# Designing a nanobody against an Rrf2 family regulator

A tyrosine on a β-strand, with an arginine a few places to either side, marks this site on a bacterial Rrf2 family transcriptional regulator. The binder is a 112-residue nanobody. All structures and outcomes here are computed, and none has been checked by experiment.

Target sequence: MPMHMITEAVNLGIHAMLVLTANPDRRLSTSNIAERLRVSPSHLAKVMQKLARARLVYSMRGTTGGFLLAHPPDEISIARILDAVDPEVRFDSCMLHLPRCKKGHCPVSDLHDSIHKLVRERFEKLTLMDFSENMDELKMPENG

Starting nanobody: EVQLVESGGGLVQAGGSLRLSCVASGIDISDDFLAWYRQPPGNERDWVATILPVGTYSADSVKGRFTVSRDNAKNTLYLQMNSLEPEDTATYYCWDDENDIWGQGTLVTVSS

Computed backbone of the complex, before any changes:
């Protein structure tokens, strides 16, 4: 079953941050990252703005422009990315969406809350560095 | 109340060195995104160097000659400028990107 806390925007934010992590010495434009990820530059631009507002990336000004990772990768948790991209994300308290269920007495609600807590705790401990085994796939080619 | 004050500018001969300081008051700049810019006479401000929690970056024109650093105990940003050239003549400004605050600037004049 799909997890409701990993939206398309959050997934895109995580992958954009991984592209930056894999290319620490290069300033990458929205277009560079979008091409690498095979996504819409306009959708990515909205996500990059949220990451910059959260100070997870530094947005360079000037003709060359581009983005840089602002903090060491082992200090950037997946939870920080989630909070930056979708700070209003909420998990439904009732998976059955029944209007008369009593919260706190429903076994499904208790399970739901436990899953959300576990997922949140794991995202607080997972960092960009934990994905390092696949970074070669995200490196940008050298221009020749 | 919150301000950045640059110092350390002056007249220096080509090939010389200067160290600029930017002292912050009213804010803690320890983890801020900080930068040096310069404005040559009659021209626009140009980016010189940036310091981030991850590391430092410099414009190609100053790479290898200028070094940005910070001293958290003194709440101060530095720019060490070596091998100065007449083209480095400018007013140098520090900038706190996170708070969007500029200093007043310090003039560096490099004579041939």
């Amino acid at each position: 079953m799909p997890m409701h806390m990993i939206t398309e925007a959050v997934n895109l934010g995580i992958h954009a941050m991984l592209v930056l992590t894999a290319n620490p010495d290069r300033r990458l434009s929205t277009s560079n990252i979008a091409e690498r990820l095979r996504v819409s530059p306009s959708h990515l631009a909205k996500v990059m703005q949220k990451l910059a507002r959260a100070r997870l990336v530094y947005s360079m000004r000037g003709t060359t422009g581009g983005f840089l990772l602002a903090h060491p990768p082992d200090e950037i948790s997946i939870a920080r990315i989630l909070d930056a991209v979708d700070p209003e994300v909420r998990f439904d308290s009732c998976m059955l969406h029944l209007p008369r269920c009593k919260k706190g007495h429903c076994p499904v609600s208790d399970l739901h809350d436990s899953i959300h807590k576990l997922v949140r705790e794991r995202f607080e401990k997972l960092t960009l560095m934990d994905f390092s085994e696949n970074m070669d796939e995200l490196k940008m080619p050298e221009n020749g | 109340e919150v301000q950045l004050v640059e110092s350390g500018g002056g007249l220096v001969q080509a090939g010389g060195s200067l160290r600029l300081s930017c002292v912050a008051s009213g804010i803690d700049i320890s983890d801020d995104f900080l930068a040096w810019y310069r404005q040559p006479p009659g021209n626009e401000r140009d980016w010189v160097a940036t310091i981030l929690p991850v590391g430092t970056y410099s414009a190609d024109s100053v790479k290898g000659r200028f070094t940005v650093s910070r001293d958290n105990a003194k709440n101060t940003l530095y720019l060490q400028m070596n091998s100065l050239e007449p083209e480095d003549t400018a007013t140098y400004y520090c900038w706190d990107d996170e708070n969007d605050i500029w200093g007043q600037g310090t003039l560096v004049t490099v004579s041939s």

The tyrosine is the target's Tyr58, and its flanking loops carry Arg55 and Arg61. Nearby, the target's Leu68 lies in a strand and Ala70 and His71 in a loop. Numbering runs sequentially along each chain, with no antibody scheme. Every mutation is in the nanobody, and each variant is built on and compared with the template, the best design so far.

## V54Y and E98K

Q: Val54 in CDR2 rests on the target's Ala70 and His71, with a backbone hydrogen bond to Ala70. Glu98 in CDR3 forms a backbone hydrogen bond with the target's Arg55. What if they become tyrosine and lysine?

A: The variant is a poorer predicted binder, with no reliable pose. Tyrosine may crowd the target's loop, but the two effects cannot be separated.

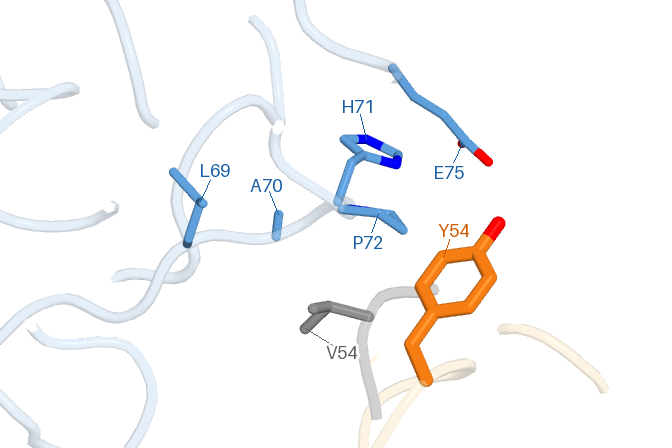
V54Y near the target's Ala70, His71 and Pro72, with the old side chain gray, the new one orange and target residues blue. These views use one predicted model apiece and draw its polar contacts as dashes; the discussion ignores those that don't recur across predictions.

## L52I

Q: Leu52 in CDR2 lies against the target's Tyr58. Can its isomer, isoleucine, stand in?

A: The swap is predicted to be harmful, and the nanobody's placement becomes uncertain. Size and hydrophobicity are unchanged, so branching closer to the backbone may spoil the fit.

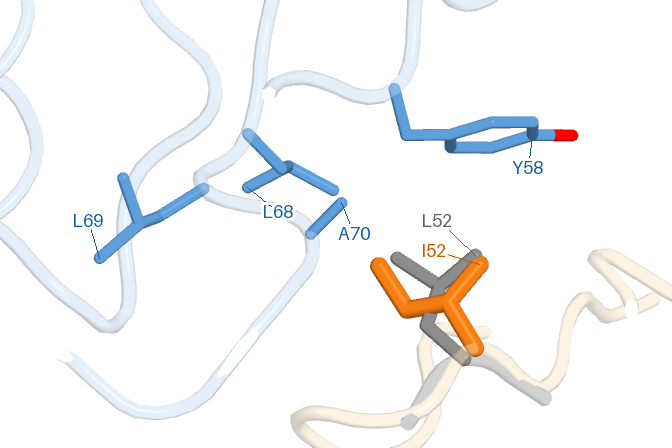
L52I beside the target's Tyr58, Leu68 and Ala70.

## L52M and P53V

Q: Next to Leu52 and its contact with the target's Tyr58, CDR2's Pro53 touches the target's His71. How do methionine and valine fare here?

A: Together they are expected to reduce affinity, and no dependable pose emerges. Both are more flexible than what they replace, which might loosen CDR2.

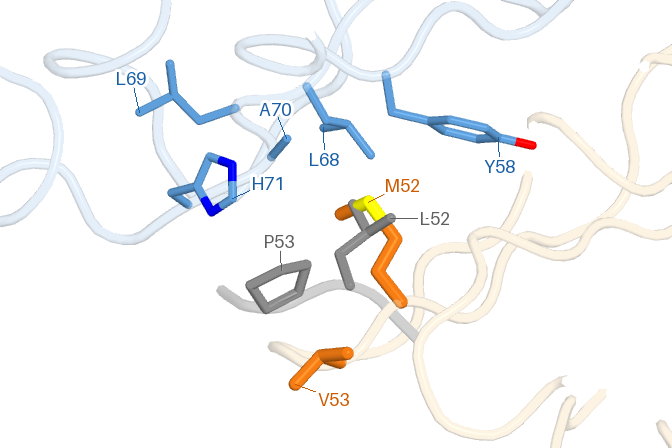
L52M and P53V with the target's Tyr58, Ala70 and His71.

## L52T and D97L

Q: Leu52 and CDR3's Asp97 both touch the target's Tyr58, and Asp97 forms a salt bridge with the target's Arg55. What happens with threonine at 52 and leucine at 97?

A: A much weaker binder is expected, with no trustworthy pose. The pair gives up both hydrophobic bulk and a negative charge, and either loss could matter.

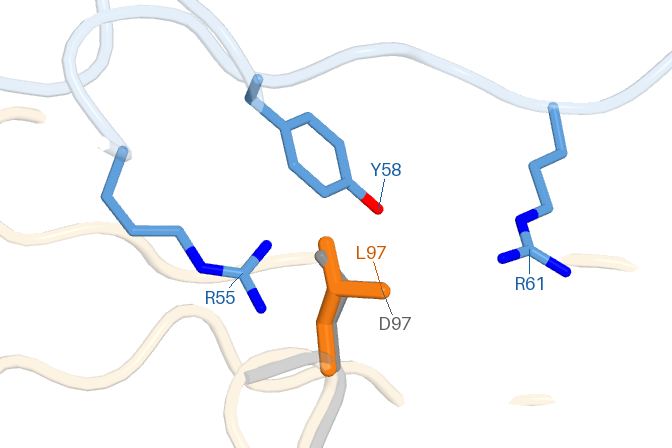
D97L, overlaid on the template's pose, near the target's Arg55, Tyr58 and Arg61.

## Y57F and D97M

Q: Tyr57 in CDR2 leans on the target's Leu68, while Asp97 pairs with the target's Arg55 and touches Tyr58. What do phenylalanine and methionine do in their places?

A: They are predicted to be very harmful, leaving the pose unresolved. Methionine cannot form the salt bridge, a plausible cause, though the missing tyrosine hydroxyl may contribute.

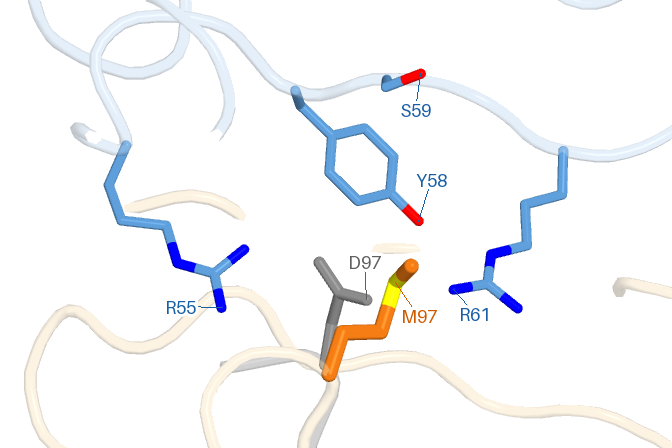
D97M, overlaid on the template's pose, with the target's Arg55, Tyr58 and Arg61.

## L52N

Q: Asparagine resembles leucine in shape but is polar. Can it take over Leu52's contact with the target's Tyr58?

A: This mutation is expected to reduce affinity sharply, and the complex cannot be modelled with confidence. Burying an amide is probably costly here. The polar replacements at 52 fare worse than the nonpolar ones, and none matches leucine.

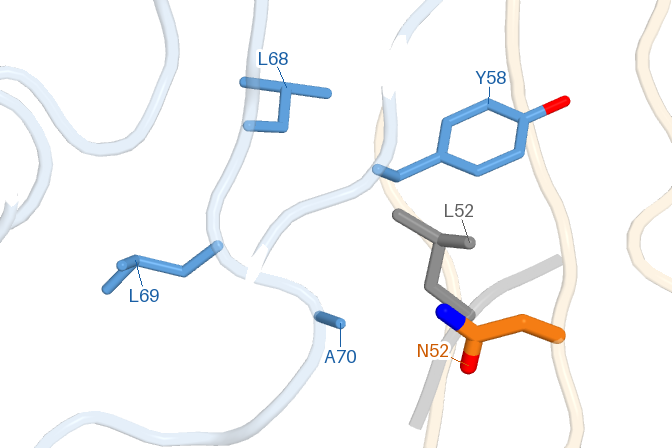
L52N facing the target's Tyr58, Leu68 and Ala70.

## Y57L

Q: The ring of Tyr57 covers the target's Leu68. What if leucine replaces it?

A: The result is a far poorer predicted binder with an uncertain pose. Leucine is hydrophobic too, so the ring's reach or flat face may be what is missing.

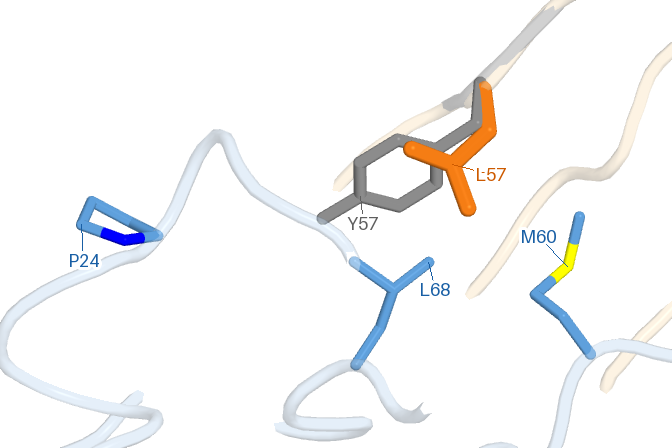
Y57L, overlaid on the template's pose, near the target's Pro24, Met60 and Leu68.

## T50Q and Y57F

Q: In CDR2, Thr50 meets the target's Tyr58 and Tyr57 meets the target's Leu68. What follows from glutamine at 50 and phenylalanine at 57?

A: Predicted affinity falls steeply, and no convincing pose is found. A long polar side chain may sit badly against the target's ring, although glutamine is not tested alone.

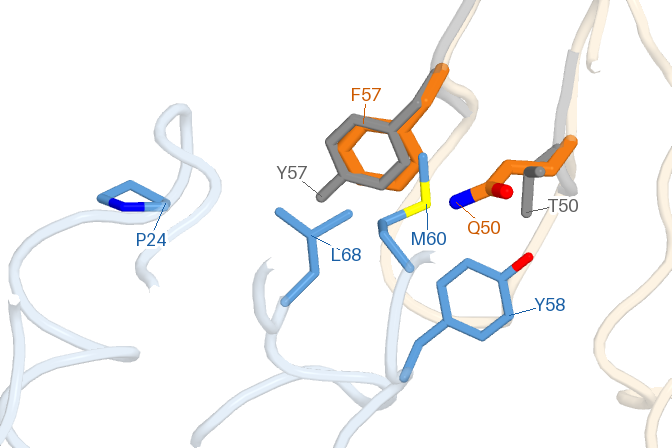
T50Q and Y57F, overlaid on the template's pose, with the target's Tyr58, Met60 and Leu68.

## F33L

Q: Phe33 in CDR1 spans the target's Arg55, Tyr58 and Ala70. How does the smaller leucine compare?

A: It is predicted to be very harmful, and the pose is left in doubt. An aromatic ring can stack against both arginine and tyrosine, and leucine probably cannot bridge the same surfaces.

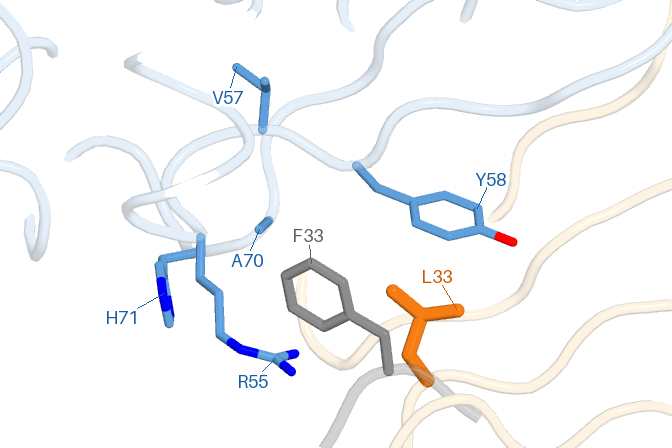
F33L among the target's Arg55, Tyr58 and Ala70.

## T50I and E98K

Q: Thr50 touches the target's Tyr58, and Glu98 makes its backbone hydrogen bond with the target's Arg55. What do isoleucine and lysine bring?

A: The pair is expected to enhance affinity, and this variant becomes the template. Ile50 contacts the target's Tyr58 and Met60, while Lys98 only grazes Arg55. In the nanobody's framework, Tyr37 gains a hydrogen bond to the target's Tyr58 and contact with Arg61, and Trp47 hydrogen-bonds to the target's Thr64. Trading a hydroxyl for hydrocarbon plausibly suits this nonpolar patch, but neither mutation is isolated.

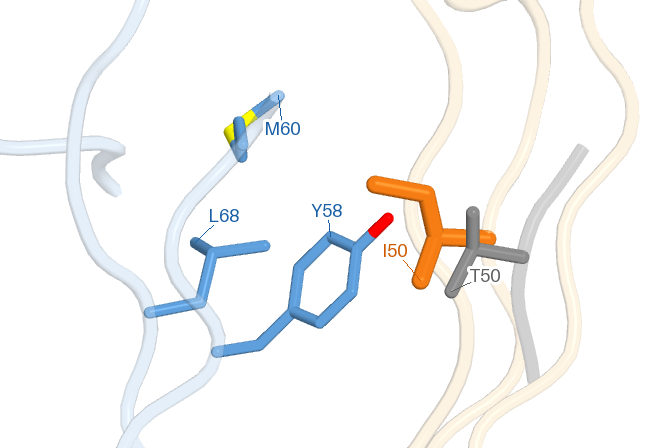
T50I beside the target's Tyr58, Met60 and Leu68.

## W95D

Q: In the new template, CDR3's Trp95 lies against the target's Tyr58 and Arg61. What if this large ring gives way to aspartate?

A: The variant is expected to be a much stronger binder and takes over as the template. Asp95 forms a salt bridge with the target's Arg61, which probably favors a charged partner here. The nanobody's Leu52, Asp97 and Trp102 gain contacts with the target's Ala70, Tyr58 and Arg61, respectively, suggesting that the interface resettles. Trp47's bond to the target's Thr64 and Ile50's contact with Met60 are lost.

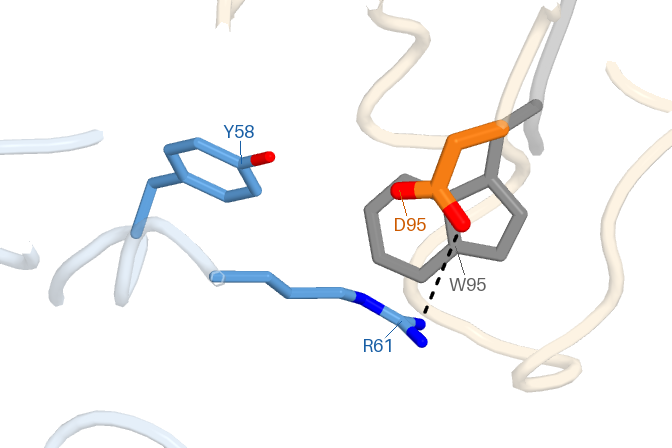
W95D next to the target's Tyr58 and Arg61.

## D32G and V54K

Q: Asp32 in CDR1 just brushes the target's Arg55. Val54 keeps its backbone bond to the target's Ala70 and touches Ala70, His71 and Pro72. What about glycine and lysine here?

A: These mutations are predicted to be harmless but bring no gain, so the template stays. Gly32 remains peripheral. Lys54 retains the backbone bond and lies along the target's Leu69, His71 and Pro72. The nanobody's Asp46 gains a hydrogen bond to the target's Thr64, while Tyr57 loses one to the backbone of the target's Pro24. Position 54 may accept lysine because its hydrogen bond needs no particular side chain.

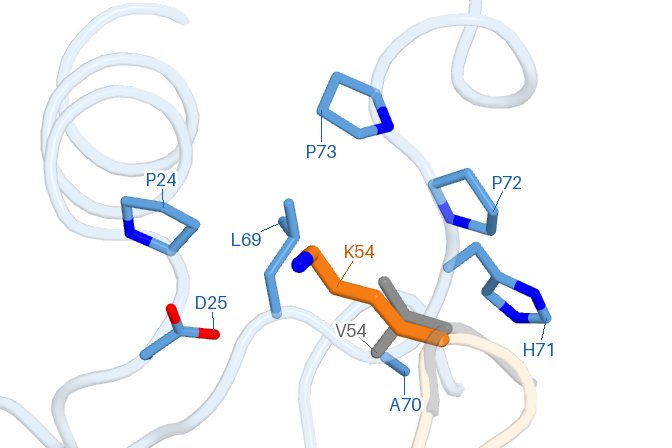
V54K along the target's Leu69, Ala70, His71 and Pro72.

## I50L and Y57A

Q: Ile50 contacts the target's Tyr58. Tyr57 covers the target's Leu68 and hydrogen-bonds to the Pro24 backbone. How do leucine at 50 and alanine at 57 perform?

A: They give a poorer predicted binder. Leu50 still reaches the target's Tyr58, but Ala57 makes no consistent contact. Losing the ring is the likelier cause, in keeping with Y57L.

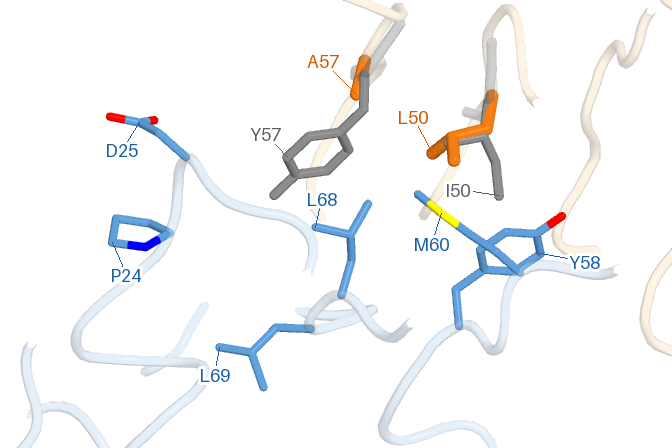
I50L and Y57A with the target's Pro24, Tyr58 and Leu68.

## V54A and Y57F

Q: Val54 sits on the target's Ala70 to Pro72 loop, and Tyr57 touches the target's Leu68 and Pro24. What comes of trimming them to alanine and phenylalanine?

A: The combination is predicted to be helpful and becomes the template. Ala54 keeps the backbone bond and its contacts with the target's Ala70 and His71, but leaves Pro72. Phe57 stays on the target's Leu68 without the Pro24 bond, and framework Asp46 gains a hydrogen bond to the target's Thr64. These contacts do not clearly explain the gain. The earlier Y57F variants may have suffered from their accompanying mutations or their different template.

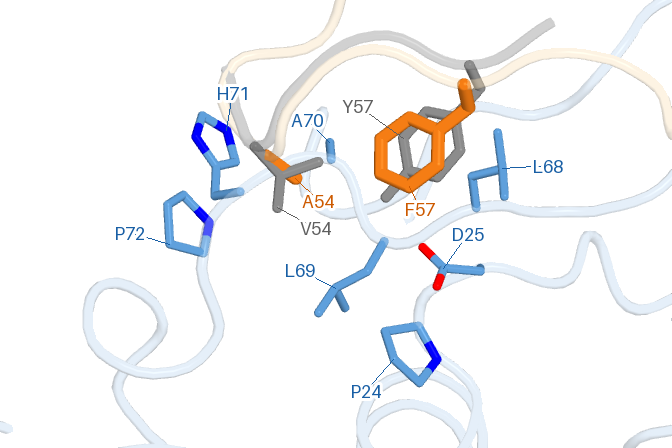
V54A and Y57F near the target's Pro24, Leu68, Ala70 and His71.

## P53E and D100E

Q: Pro53 rests on the target's Ala70 and His71, and Asp100 in CDR3 forms a salt bridge with the target's Arg61. What if both become glutamate?

A: Predicted affinity is about the same, and the template is retained. Glu53 hydrogen-bonds to the target's His71 and, backbone to backbone, to Ala70, but approaches the like-charged Glu75. Glu100 touches the target's Arg61 without a salt bridge, and Lys98 loses contact with Arg55. Gains and losses may cancel.

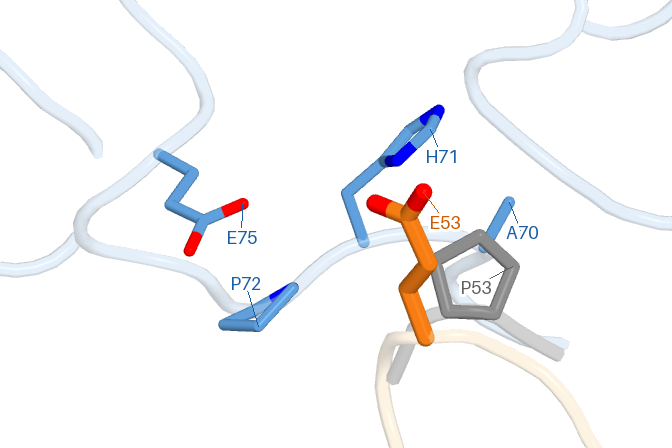
P53E with the target's Ala70, His71 and Glu75.

## D97L and K98E

Q: Asp97 pairs with the target's Arg55 and touches Tyr58, while Lys98 lies against Arg55. Can leucine at 97 and glutamate at 98 move the negative charge one place along?

A: The shift is expected to reduce affinity. Glu98 does form a salt bridge with the target's Arg55, and Leu97 touches Arg55 and Tyr58, with a backbone hydrogen bond to the arginine. The nanobody's Phe33 and Ile50 gain contacts with the target's His71 and Met60, but Trp47 leaves Leu68. The charge seems better placed at 97.

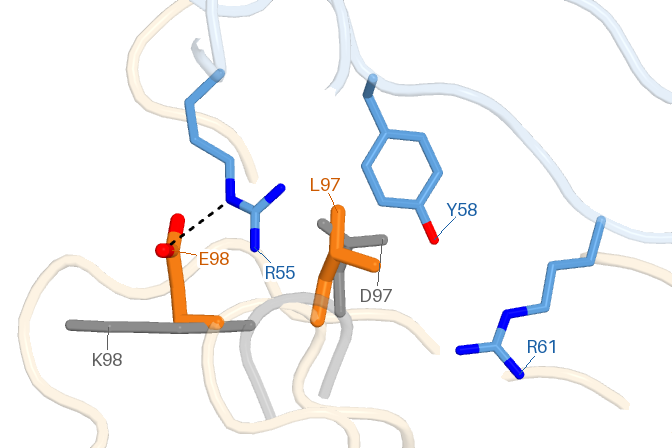
D97L and K98E beside the target's Arg55, Tyr58 and Arg61.

## F57Y and D97R

Q: Phe57 covers the target's Leu68, and Asp97 bridges to the target's Arg55. What happens when 57 regains its hydroxyl and 97 becomes arginine?

A: A weaker binder is expected, so the template stands. Tyr57 still touches the target's Leu68. Arg97 contacts the target's Tyr58 and Arg61 and hydrogen-bonds to the Ser59 backbone, but the salt bridge is gone and its charge sits near Arg61's. Ile50 regains the target's Met60, while Trp47 loses Leu68 and Pro53 loses Ala70. The charge reversal is a likely culprit, though it is not isolated.

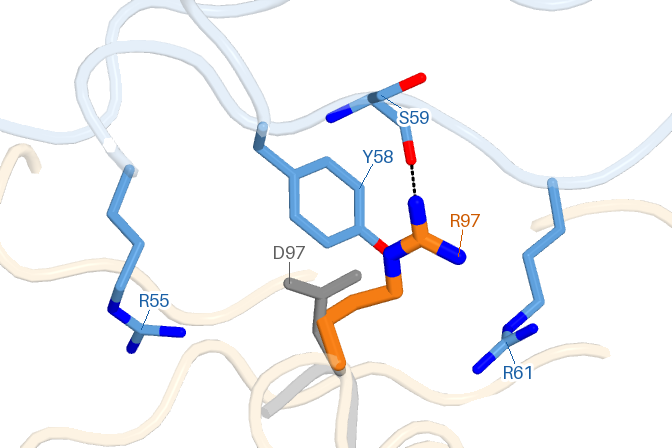
D97R among the target's Arg55, Tyr58, Ser59 and Arg61.

## The overall best design

The best design carries T50I, V54A, Y57F, W95D and E98K. It is a far better predicted binder than the start, with a confidently modelled interface.

Final nanobody: EVQLVESGGGLVQAGGSLRLSCVASGIDISDDFLAWYRQPPGNERDWVAIILPAGTFSADSVKGRFTVSRDNAKNTLYLQMNSLEPEDTATYYCDDDKNDIWGQGTLVTVSS

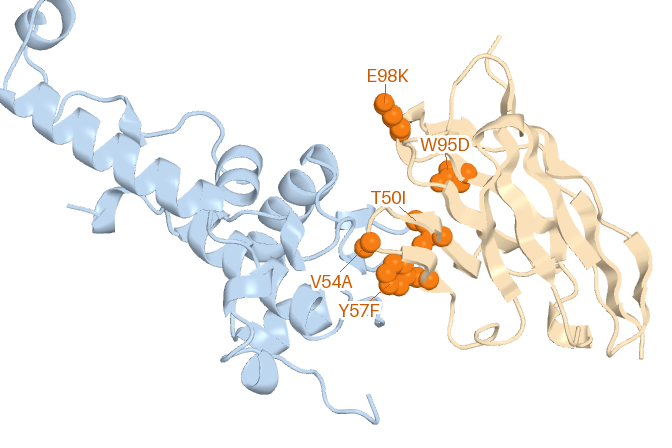
The whole final complex, with the target pale blue, the nanobody pale orange and side chains that differ from the start as orange spheres.

## What this target wants

The predictions favor a nonpolar cover over the target's Tyr58, Leu68 and Ala70. On the nanobody, that means an aromatic ring at 33, leucine at 52, a hydrophobic residue such as isoleucine at 50, and phenylalanine or tyrosine at 57. Framework residues Tyr37, Asp46, Trp47 and Trp102 add support around the target's Met60 to Thr64 loop.

They also favor acidic partners for the target's arginines: the nanobody's Asp95 and Asp100 for Arg61, and Asp97 for Arg55. W95D is the only mutation shown to improve predicted affinity on its own. Position 54 supplies a backbone bond to the target's Ala70, with alanine in the best design, and positions 32 and 53 appear to allow some variation.

The predictions argue against replacing Leu52, especially with a polar residue, and against losing the ring at 33 or 57. Every variant lacking Asp97 is also a poorer predicted binder, although each carries a second mutation.